# Greasy Grooves and Charged Rims: A Minibinder for RpoS

The target is RpoS, a bacterial RNA polymerase sigma factor, shown here as what may be a single domain. The binder is a small protein of three helices.

Target sequence: MKQSIVKWLFELNAKQREVLARRFGLLGYEAATLEDVGREIGLTRERVRQIQVEGLRRLREILQTQGLNIEALFREEVSICQKGQSQARLAFFLLVHGTC

Starting binder sequence: SDEEFERMLRRMARFVRNVRRALREDGLDELADDFEMFEYSAAIIRFIMRHAGLSEEEIERMVQGMAIWLVELIEDARERQRRRRQ

Predicted starting complex, target first:
Amino acid sequence: MKQSIVKWLFELNAKQREVLARRFGLLGYEAATLEDVGREIGLTRERVRQIQVEGLRRLREILQTQGLNIEALFREEVSICQKGQSQARLAFFLLVHGTC
Amino acid sequence: SDEEFERMLRRMARFVRNVRRALREDGLDELADDFEMFEYSAAIIRFIMRHAGLSEEEIERMVQGMAIWLVELIEDARERQRRRRQ
Repeated sequence: MKQSIVKWLFELNAKQREVLARRFGLLGYEAATLEDVGREIGLTRERVRQIQVEGLRRLREILQTQGLNIEALFREEVSICQKGQSQARLAFFLLVHGTC
Repeated sequence: SDEEFERMLRRMARFVRNVRRALREDGLDELADDFEMFEYSAAIIRFIMRHAGLSEEEIERMVQGMAIWLVELIEDARERQRRRRQ
């Protein structure tokens, strides 16, 4: 079954959708820190963090209604860390190691 | 290279798991829950990347977002541990 991220994002409330889109570079945004998102939308860093957690929990629920086994995805994620793209791998490496 | 990338990703997965376990042992359950949420969210993000028809640029941004989030989690854990020592 082919699903669009836009469809799933629009099942979230407006705050959850905007926070997740800004945090993960979706819907035309660039990926941003909790602090930067808070600055852009007028919320505290902690409130943005809470909204992100709520949004991700809601996405998990949505995917579970699609028959997705979350436990299998969690285990598969450990295995799948092997499939990144070259430039994404470099960016990820730099951020993890205390990026400039 | 793919081998270097795979080694780095395995180190990252082990690191996140070890940090979560250490946070649990120290009684910092809220932070440990955050790292656990990161682990589940990475699985969700992979599913999205495979099925949502994202461009290469969009995939890179999502990986960057995960990396930014992990750095924030590490920094938050370090700050809370520092506060406990005071």

The site poses a mixed chemical problem. The target offers greasy side chains, among them Trp8, Phe24, Leu56, Leu63, Phe74 and Phe92, but arginines (Arg23, Arg45, Arg60) and acids (Glu76, Glu77) sit close by. A binder must bury oil against oil while matching charge with charge. The structures are modelled, and each verdict on binding is also computed, from how a structure prediction model scores the interface; nothing here is measured.

Each mutant below is compared with the working design, the best binder so far.

## Ala43 to Lys, Ile48 to Leu, Leu70 to Asn

Problem: Two substitutions fall on helix 2 and one on helix 3. Can the interface take a charge at 43, a reshaped side chain at 48 and a polar one at 70?

Solution: Computed binding goes down, and the working design stays as it was. Ala43 packs on the target's Leu73 and Phe74; Lys43 keeps only Phe74. Leu48 keeps Ile5 but loses Trp8, while residue 70 has only marginal contact either way. The binder also shifts. A likely factor is the charged lysine in a greasy spot, though the three changes are not separated.

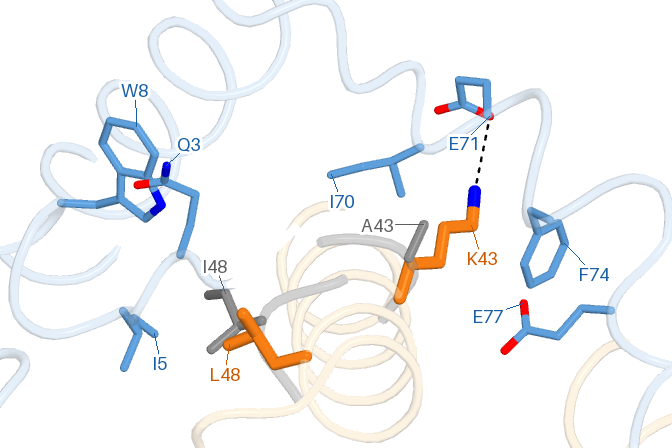
Ala43 to Lys and Ile48 to Leu, with the old side chains gray, the new ones orange and target residues including Ile5, Trp8 and Phe74 blue. Throughout, dashed lines are the polar contacts of just the one model drawn; only those that persist from model to model count as bonds in the text.

## Met12 to Gln, Val71 to Ile, Glu72 to Lys

Problem: Helix 1 trades a greasy residue for a polar one, and helix 3 gains bulk at 71 and reverses its charge at 72. What follows?

Solution: The calculation strongly disfavors this mutant, which is dropped. In the working design, Met12 packs on the target's Phe92 and Val96, Val71 on Leu95, and Glu72 forms a salt bridge with Arg23. The model finds no reliable placement for the mutant, so its new contacts can't be read. Lys72 would probably repel Arg23, but its share of the loss is unknown.

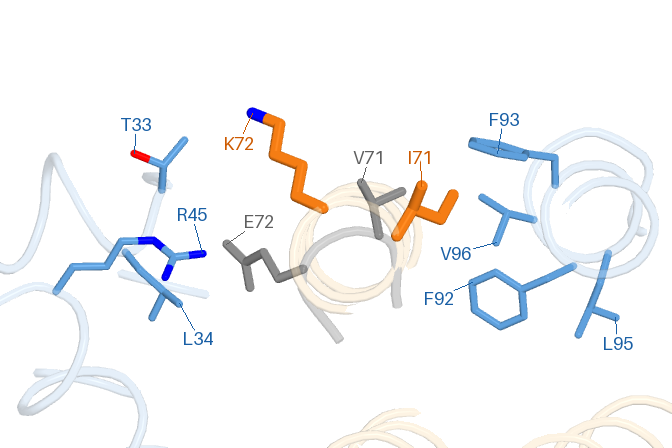
Glu72 to Lys and Val71 to Ile, near the target's Thr33, Leu34, Arg45 and Leu95.

## Glu60 to Phe, Arg61 to Leu

Problem: At the start of helix 3, two charged residues become greasy. Does added oil help here?

Solution: Predicted affinity falls, so neither substitution is kept. Residue 60 has no steady target contact before or after. Arg61 packs on the target's Gly25 and Glu30, whereas Leu61 holds only Gly25. Losing a positive charge beside an acid may contribute, as may the shift in pose, which costs Ala52 its packing on Ile5.

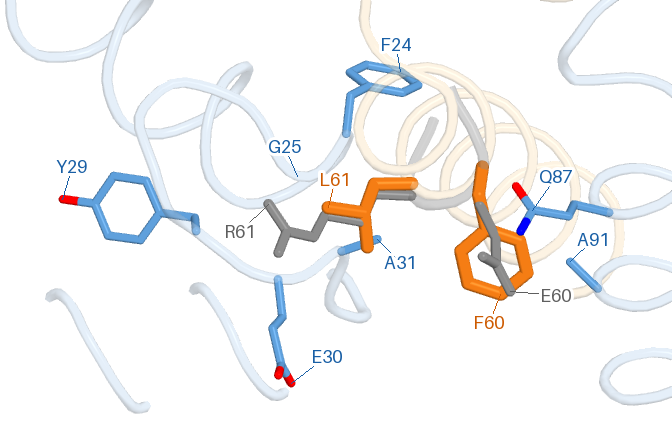
Arg61 to Leu and Glu60 to Phe, near the target's Phe24, Gly25 and Glu30.

## Phe47 to Ile, Gln64 to Leu

Problem: Position 47 is in the middle of helix 2, and 64 is on helix 3. Can a branched aliphatic stand in for an aromatic ring while a polar residue turns greasy?

Solution: A large predicted loss; the working design stands. Phe47 packs on the target's Trp8, Leu63, Leu68 and Leu73, while Gln64 only grazes Ala31. The mutant has no dependable modelled pose. Isoleucine is smaller than phenylalanine and may fill this greasy pocket poorly, though Leu64 could share the blame.

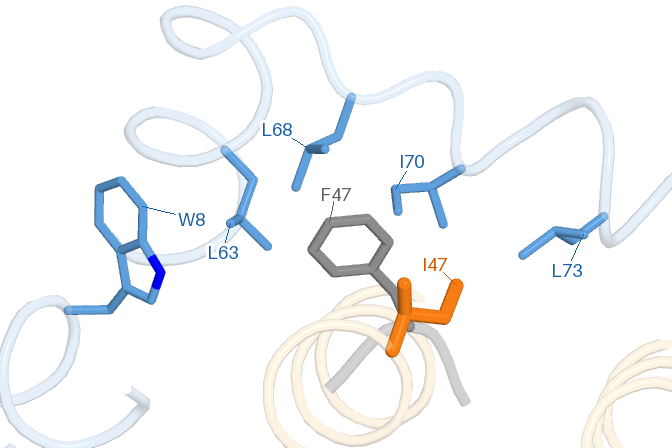
Phe47 to Ile, near the target's Trp8, Leu63, Leu68 and Leu73.

## Met8 to Arg, Arg10 to Lys, Ile44 to Lys

Problem: Two greasy positions, one on helix 1 and one on helix 2, become positive, while residue 10 keeps its charge. Is the surface polar enough to accept them?

Solution: This is expected to hurt badly, and nothing is carried forward. Met8 packs on the target's Arg89 and Phe93, and Ile44 on Arg60 and Leu63; Arg10 has no steady contact. No trustworthy pose emerges for the mutant. Both new charges would replace greasy side chains that sit beside target arginines, so repulsion is a plausible cause.

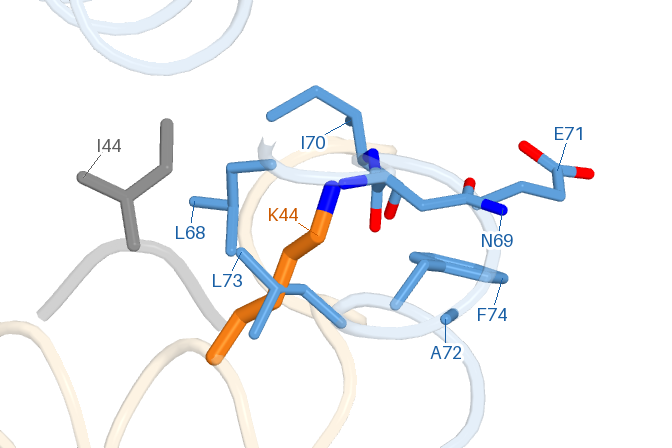
Ile44 to Lys, with the variant laid onto the earlier design's pose, near the target's Ile70, Leu73 and Phe74.

## Met8 to Phe, Ile44 to Val, Glu60 to His

Problem: The same two greasy positions now stay greasy but change shape, and residue 60 becomes histidine. How much does shape matter?

Solution: Computed binding barely moves, and the working design is retained. Phe8 only brushes the target's Phe93 and gives up Arg89. Val44 keeps Leu63, swaps Arg60 for Ile70, and stays greasy, which may be why little is lost. Residue 60 still makes no steady contact.

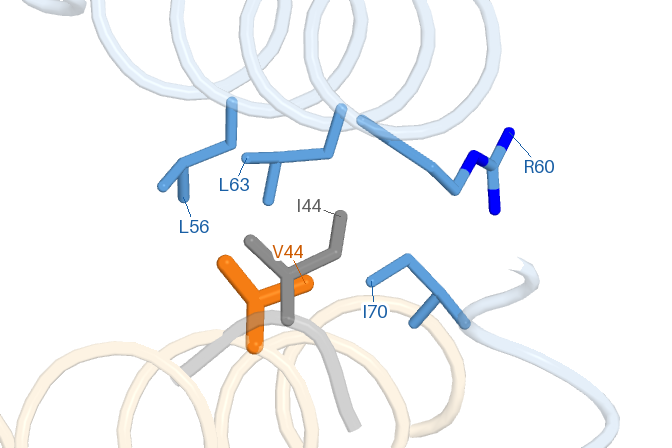
Ile44 to Val, near the target's Leu56, Arg60, Leu63 and Ile70.

## Phe47 to Trp, Trp69 to Tyr

Problem: One aromatic on helix 2 grows and another on helix 3 shrinks. Is the exchange worthwhile?

Solution: The calculation favors it, and both substitutions enter the working design. Trp47 keeps the target's Trp8, Leu68 and Leu73 and trades Leu63 for Ile70. Tyr69 keeps Phe24 but loses Leu56. As the binder resettles, Arg50 gains a salt bridge with Glu76. A larger aromatic surface at 47 is a reasonable explanation, but the pair is never split.

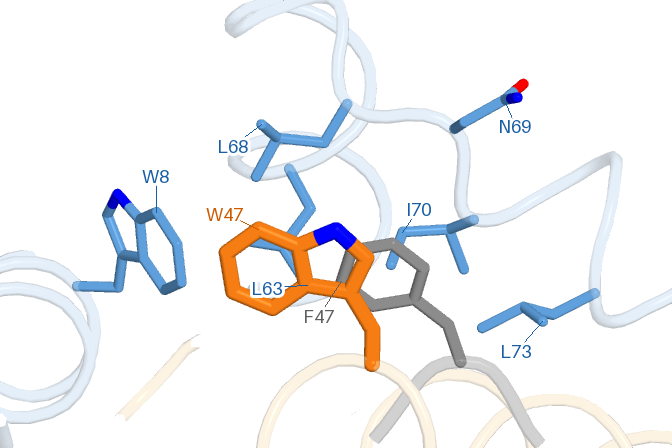
Phe47 to Trp, near the target's Trp8, Leu63, Ile70 and Leu73.

## Ile68 to Glu, Glu72 to Gln, Ala77 to Val

Problem: Along helix 3, a negative charge appears at 68, another disappears at 72, and residue 77 gains bulk. Can the helix absorb this?

Solution: Predicted affinity falls sharply, and the working design is unchanged. It relies on Ile68 against the target's Ala31, Ala32 and Thr33, on Glu72 paired with Arg23, and on Ala77 against Leu95. The mutant's position can't be modelled with confidence. Glutamine has no charge to offer Arg23, one probable cost among several.

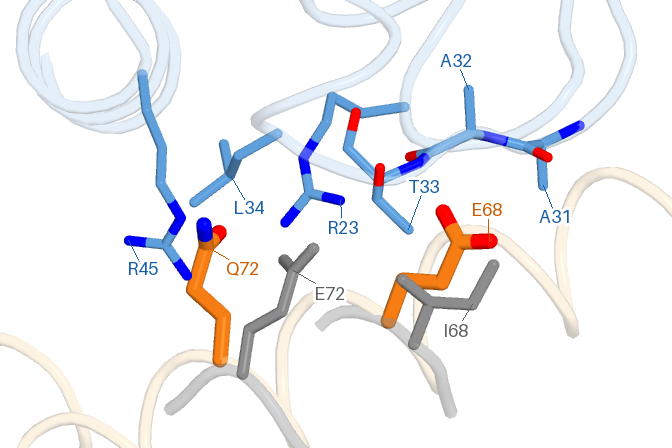
Glu72 to Gln and Ile68 to Glu, with the variant laid onto the earlier design's pose, near the target's Arg23, Ala32 and Leu34.

## Arg14 to His, Glu39 to Arg, Arg85 to Val

Problem: Charge is rearranged on all three helices. Does the balance still hold?

Solution: The computed verdict is a loss, and the substitutions are discarded. Arg14 has a salt bridge with the target's Glu77; His14 has no steady contact. Arg39 exchanges packing on Phe74 for a salt bridge with Glu71, and residue 85 loses a faint touch on Val96. The new charge pair evidently doesn't make up for what goes, perhaps including the pairing at 14.

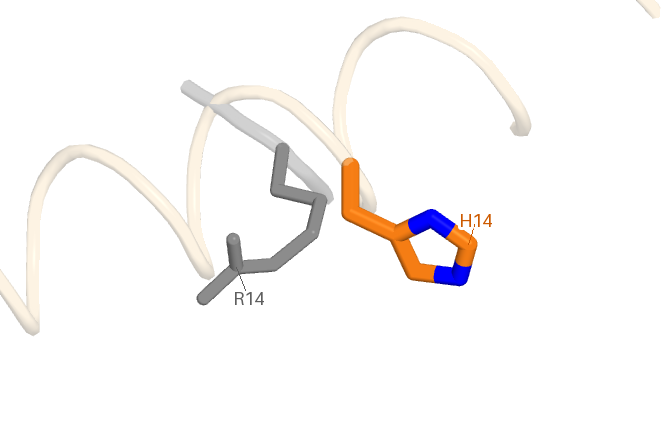
Arg14 to His, with the old binder laid onto the new pose and no target residue close enough to be drawn.

## Glu25 to Ser, Ile44 to Phe, Arg78 to Ile

Problem: Helix 1 loses a charge near its end, residue 44 becomes a bulky aromatic, and residue 78 turns greasy. Is there room?

Solution: A steep predicted drop sends this mutant out. Ile44 packs on the target's Arg60 and Leu63, and Arg78 on Leu95 and Gly98; Glu25 has no steady contact. The mutant's pose is too uncertain to interpret. Phenylalanine may be too large at 44, but this mutant can't isolate that.

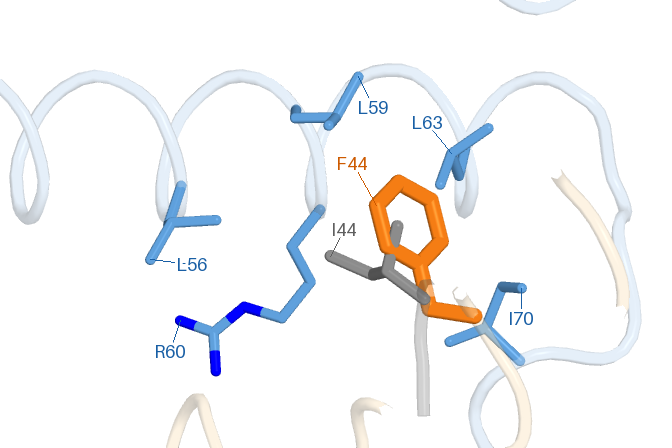
Ile44 to Phe, with the variant laid onto the earlier design's pose, near the target's Leu56, Arg60 and Leu63.

## Gln64 to Val, Gly65 to Val, Ile68 to Leu

Problem: Three neighbors on helix 3 become or remain aliphatic. Will more greasy surface improve the fit?

Solution: It is expected to hurt severely, so the working design holds. There, Gln64 packs on the target's Ala31, Gly65 lightly touches Arg23, Phe24 and Ala31, and Ile68 packs on Ala31, Ala32 and Thr33. No clear pose replaces these contacts. Valine at 65 adds bulk where glycine has no side chain, so crowding is one possibility.

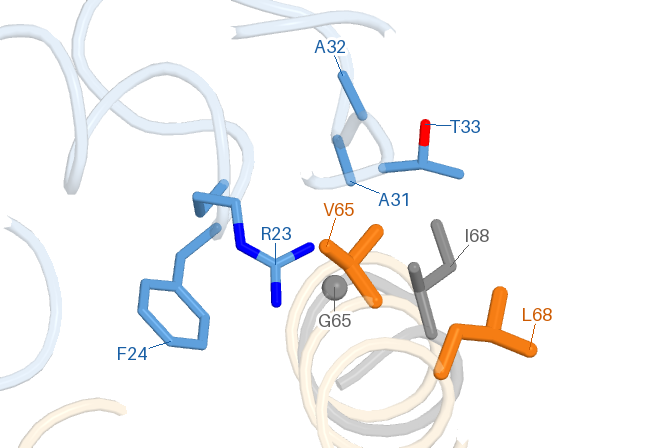
Ile68 to Leu and Gly65 to Val, with the variant laid onto the earlier design's pose, near the target's Phe24, Ala31 and Thr33.

## Arg21 to Leu, Ile68 to His, Glu72 to Asp

Problem: Residue 72 keeps its charge on a shorter side chain, 68 becomes polar, and 21 on helix 1 turns greasy. Is the charge alone enough?

Solution: Computed binding goes far down, and all three are rejected. Asp72 still pairs with the target's Arg23 and adds Arg45, but loses Thr33 and the hydrogen bond to Leu34's backbone. His68 drops Ala31; residue 21 remains without steady contact. Aspartate's shorter reach may matter, yet these modest changes don't explain so large a fall.

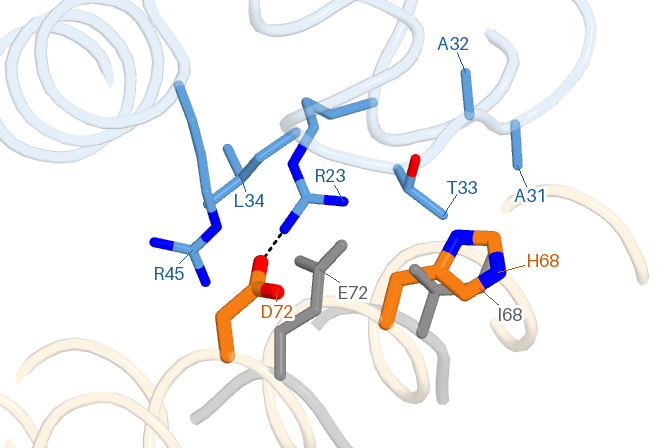
Glu72 to Asp and Ile68 to His, near the target's Arg23, Ala31, Leu34 and Arg45.

## Glu39 to Leu, Arg50 to Lys, Leu54 to Tyr

Problem: Helix 2 loses one charge and keeps another in a different form, while the following loop gains an aromatic. Does the region tolerate it?

Solution: The calculation disfavors the mutant heavily, and it goes no further. Glu39 packs on the target's Phe74, Arg50 forms a salt bridge with Glu76, and Leu54 packs on Lys2. The model can't place the mutant securely. Lysine keeps the positive charge at 50, so charge alone doesn't explain the result.

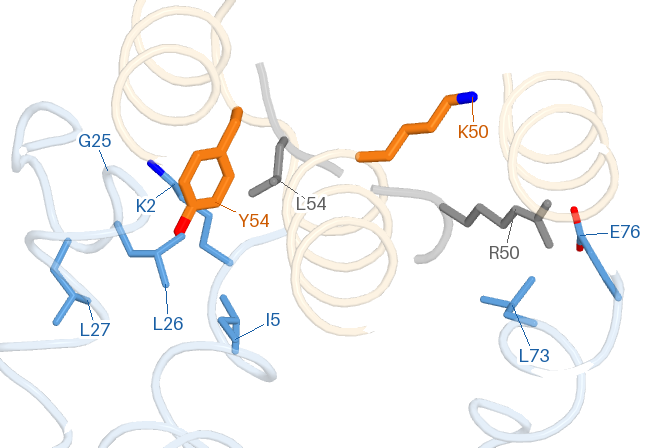
Leu54 to Tyr and Arg50 to Lys, with the variant laid onto the earlier design's pose, near the target's Lys2, Ile5 and Glu76.

## Ile44 to Lys, Asp76 to Leu

Problem: Lysine returns at 44, now with a greasy residue replacing an acid at 76 on helix 3. How does this pairing fare?

Solution: Another large predicted loss, with no change to the working design. Ile44 packs on the target's Arg60 and Leu63, and Asp76 forms a salt bridge with Arg45. The mutant yields no settled pose. Lys44 brings a positive charge near Arg60 while Leu76 gives up an attraction to Arg45; either could contribute.

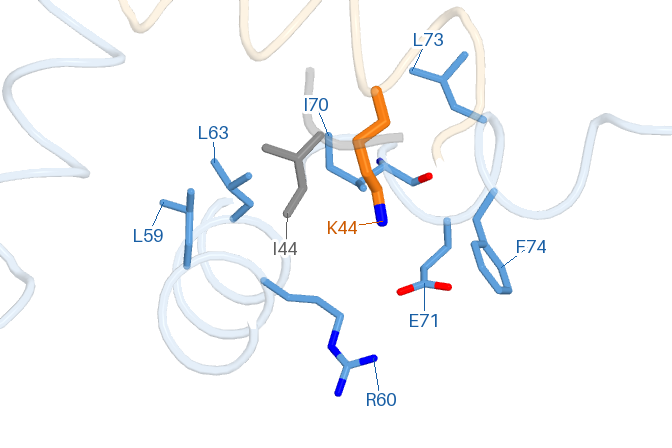
Ile44 to Lys, with the variant laid onto the earlier design's pose, near the target's Arg60, Leu63 and Phe74.

## Ile45 to Phe, Gly53 to Ala, Arg78 to Glu

Problem: Helix 2 gains an aromatic, the loop gains a methyl group, and helix 3 reverses a charge. What does the combination do?

Solution: Predicted affinity rises, and all three join the working design. Ile45 has no steady contact, whereas Phe45 packs on the target's Phe24 and Leu56. Residue 53 gains a backbone-to-backbone hydrogen bond with Gln3. Glu78 mostly gives up Leu95 and Gly98. New aromatic packing at 45 is the likeliest benefit, though it isn't tested alone.

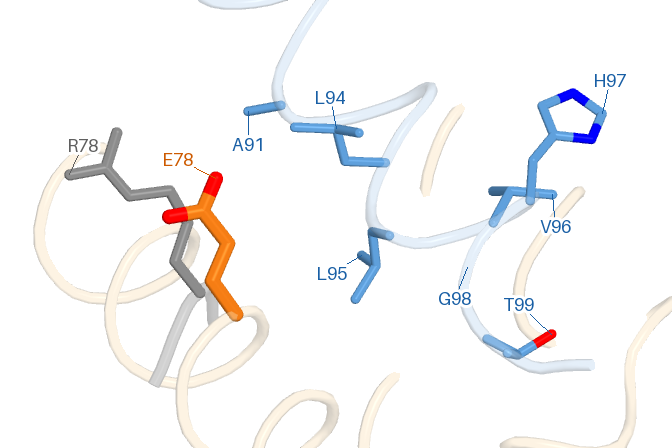
Arg78 to Glu, near the target's Leu95, Val96 and Gly98.

## Arg14 to Ser, Asp26 to Phe, Asp76 to Asn

Problem: Two charges disappear, and a third gives way to an aromatic at the end of helix 1. Where does the balance land?

Solution: It lands about level, so the working design stays. Ser14 only grazes the target's Cys81, on which Arg14 packs. Asn76 loses the salt bridge with Arg45, while Phe26 gains packing on Phe92. That greasy contact may offset the lost charge pair.

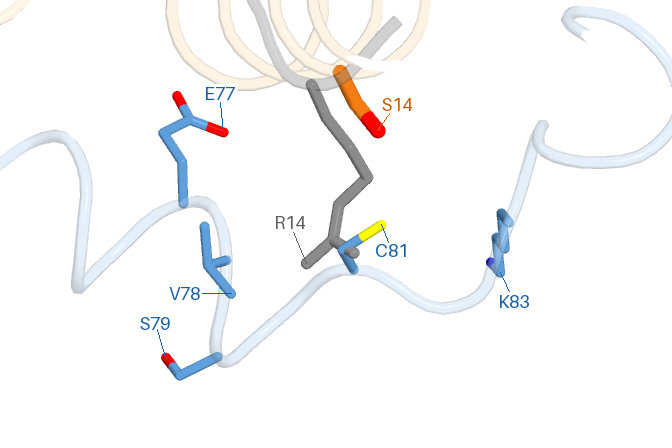
Arg14 to Ser, near the target's Glu77, Ser79 and Cys81.

## Asp34 to Glu, Phe45 to Thr, Glu72 to Leu

Problem: Residue 34 keeps its charge on a longer side chain, 45 loses its ring, and 72 loses its acid. Can the interface spare them?

Solution: The computed answer is a heavy loss, and none is adopted. Phe45 packs on the target's Phe24 and Leu56, and Glu72 pairs with Arg23; Asp34 barely reaches Arg49. No firm pose is predicted for the mutant. Losing the ring, the acid or both could be responsible.

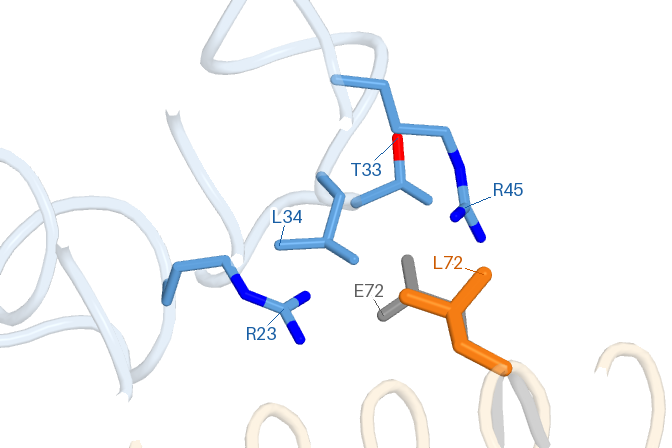
Glu72 to Leu, with the variant laid onto the earlier design's pose, near the target's Arg23, Thr33 and Leu34.

## Met37 to Glu, Arg46 to Ile, Ile48 to Leu

Problem: Along helix 2, an acid arrives at 37, a charge leaves 46, and leucine returns at 48. Does the new context suit them?

Solution: A predicted gain, and all three are carried forward. Glu37 keeps the target's Val53, drops Leu56 and forms a salt bridge with Arg57. Ile46 gives up a salt bridge with Glu76 for faint touches on Leu73 and Phe74. Leu48 keeps Ile5 and Leu63 and adds Trp8. The acid-arginine pairing at 37 is a plausible contributor.

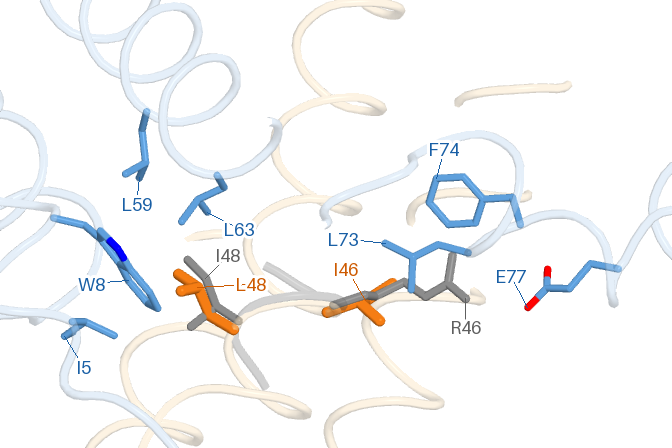
Ile48 to Leu and Arg46 to Ile, near the target's Ile5, Trp8, Leu63 and Phe74.

## The final design

This last mutant is the best design overall, and its computed binding is far better than the starting binder's.

Final binder sequence: SDEEFERMLRRMARFVRNVRRALREDGLDELADDFEEFEYSAAIFIWLMRHAALSEEEIERMVQGMAIYLVELIEDAEERQRRRRQ

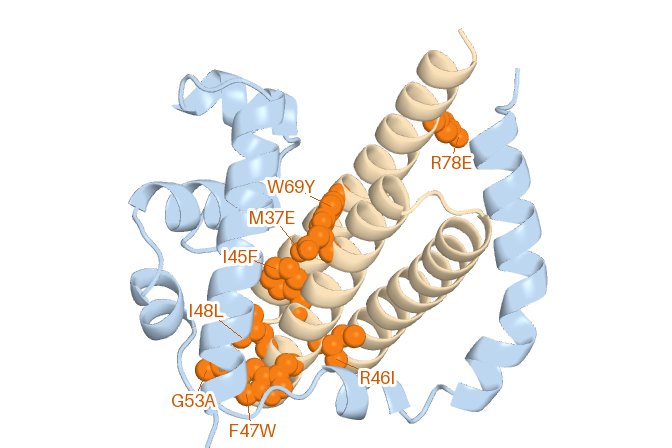
The whole final complex, with the target pale blue, the binder pale orange and the side chains that differ from the start shown as orange spheres.

## What this target wants from a binder

The predictions favor a greasy, aromatic core on helix 2. Position 47 appears to want a large ring against the target's Trp8, Leu63, Leu68 and Leu73: tryptophan arrives in a favored mutant, isoleucine in a strongly disfavored one. Phenylalanine at 45 suits Phe24 and Leu56. Position 44 seems to want a modest aliphatic; valine is roughly neutral, while lysine and phenylalanine appear only in mutants that fall sharply.

On helix 3, the predictions favor keeping Ile68 against Ala31, Ala32 and Thr33, and Glu72 beside Arg23. Every mutant that changes either one does much worse, but always with other substitutions present. Around this core, acids near arginines look useful, as with Glu37 and Arg57. Not every charge pair is essential: the mutant without Asp76's link to Arg45 holds level when Phe26 arrives with it.

The main things to avoid are positive charges in greasy spots such as 43 and 44, and lost acids at 72. Context also matters: leucine at 48 appears in both a disfavored mutant and a favored one. Since substitutions are always grouped, these lessons remain inferences to test one change at a time.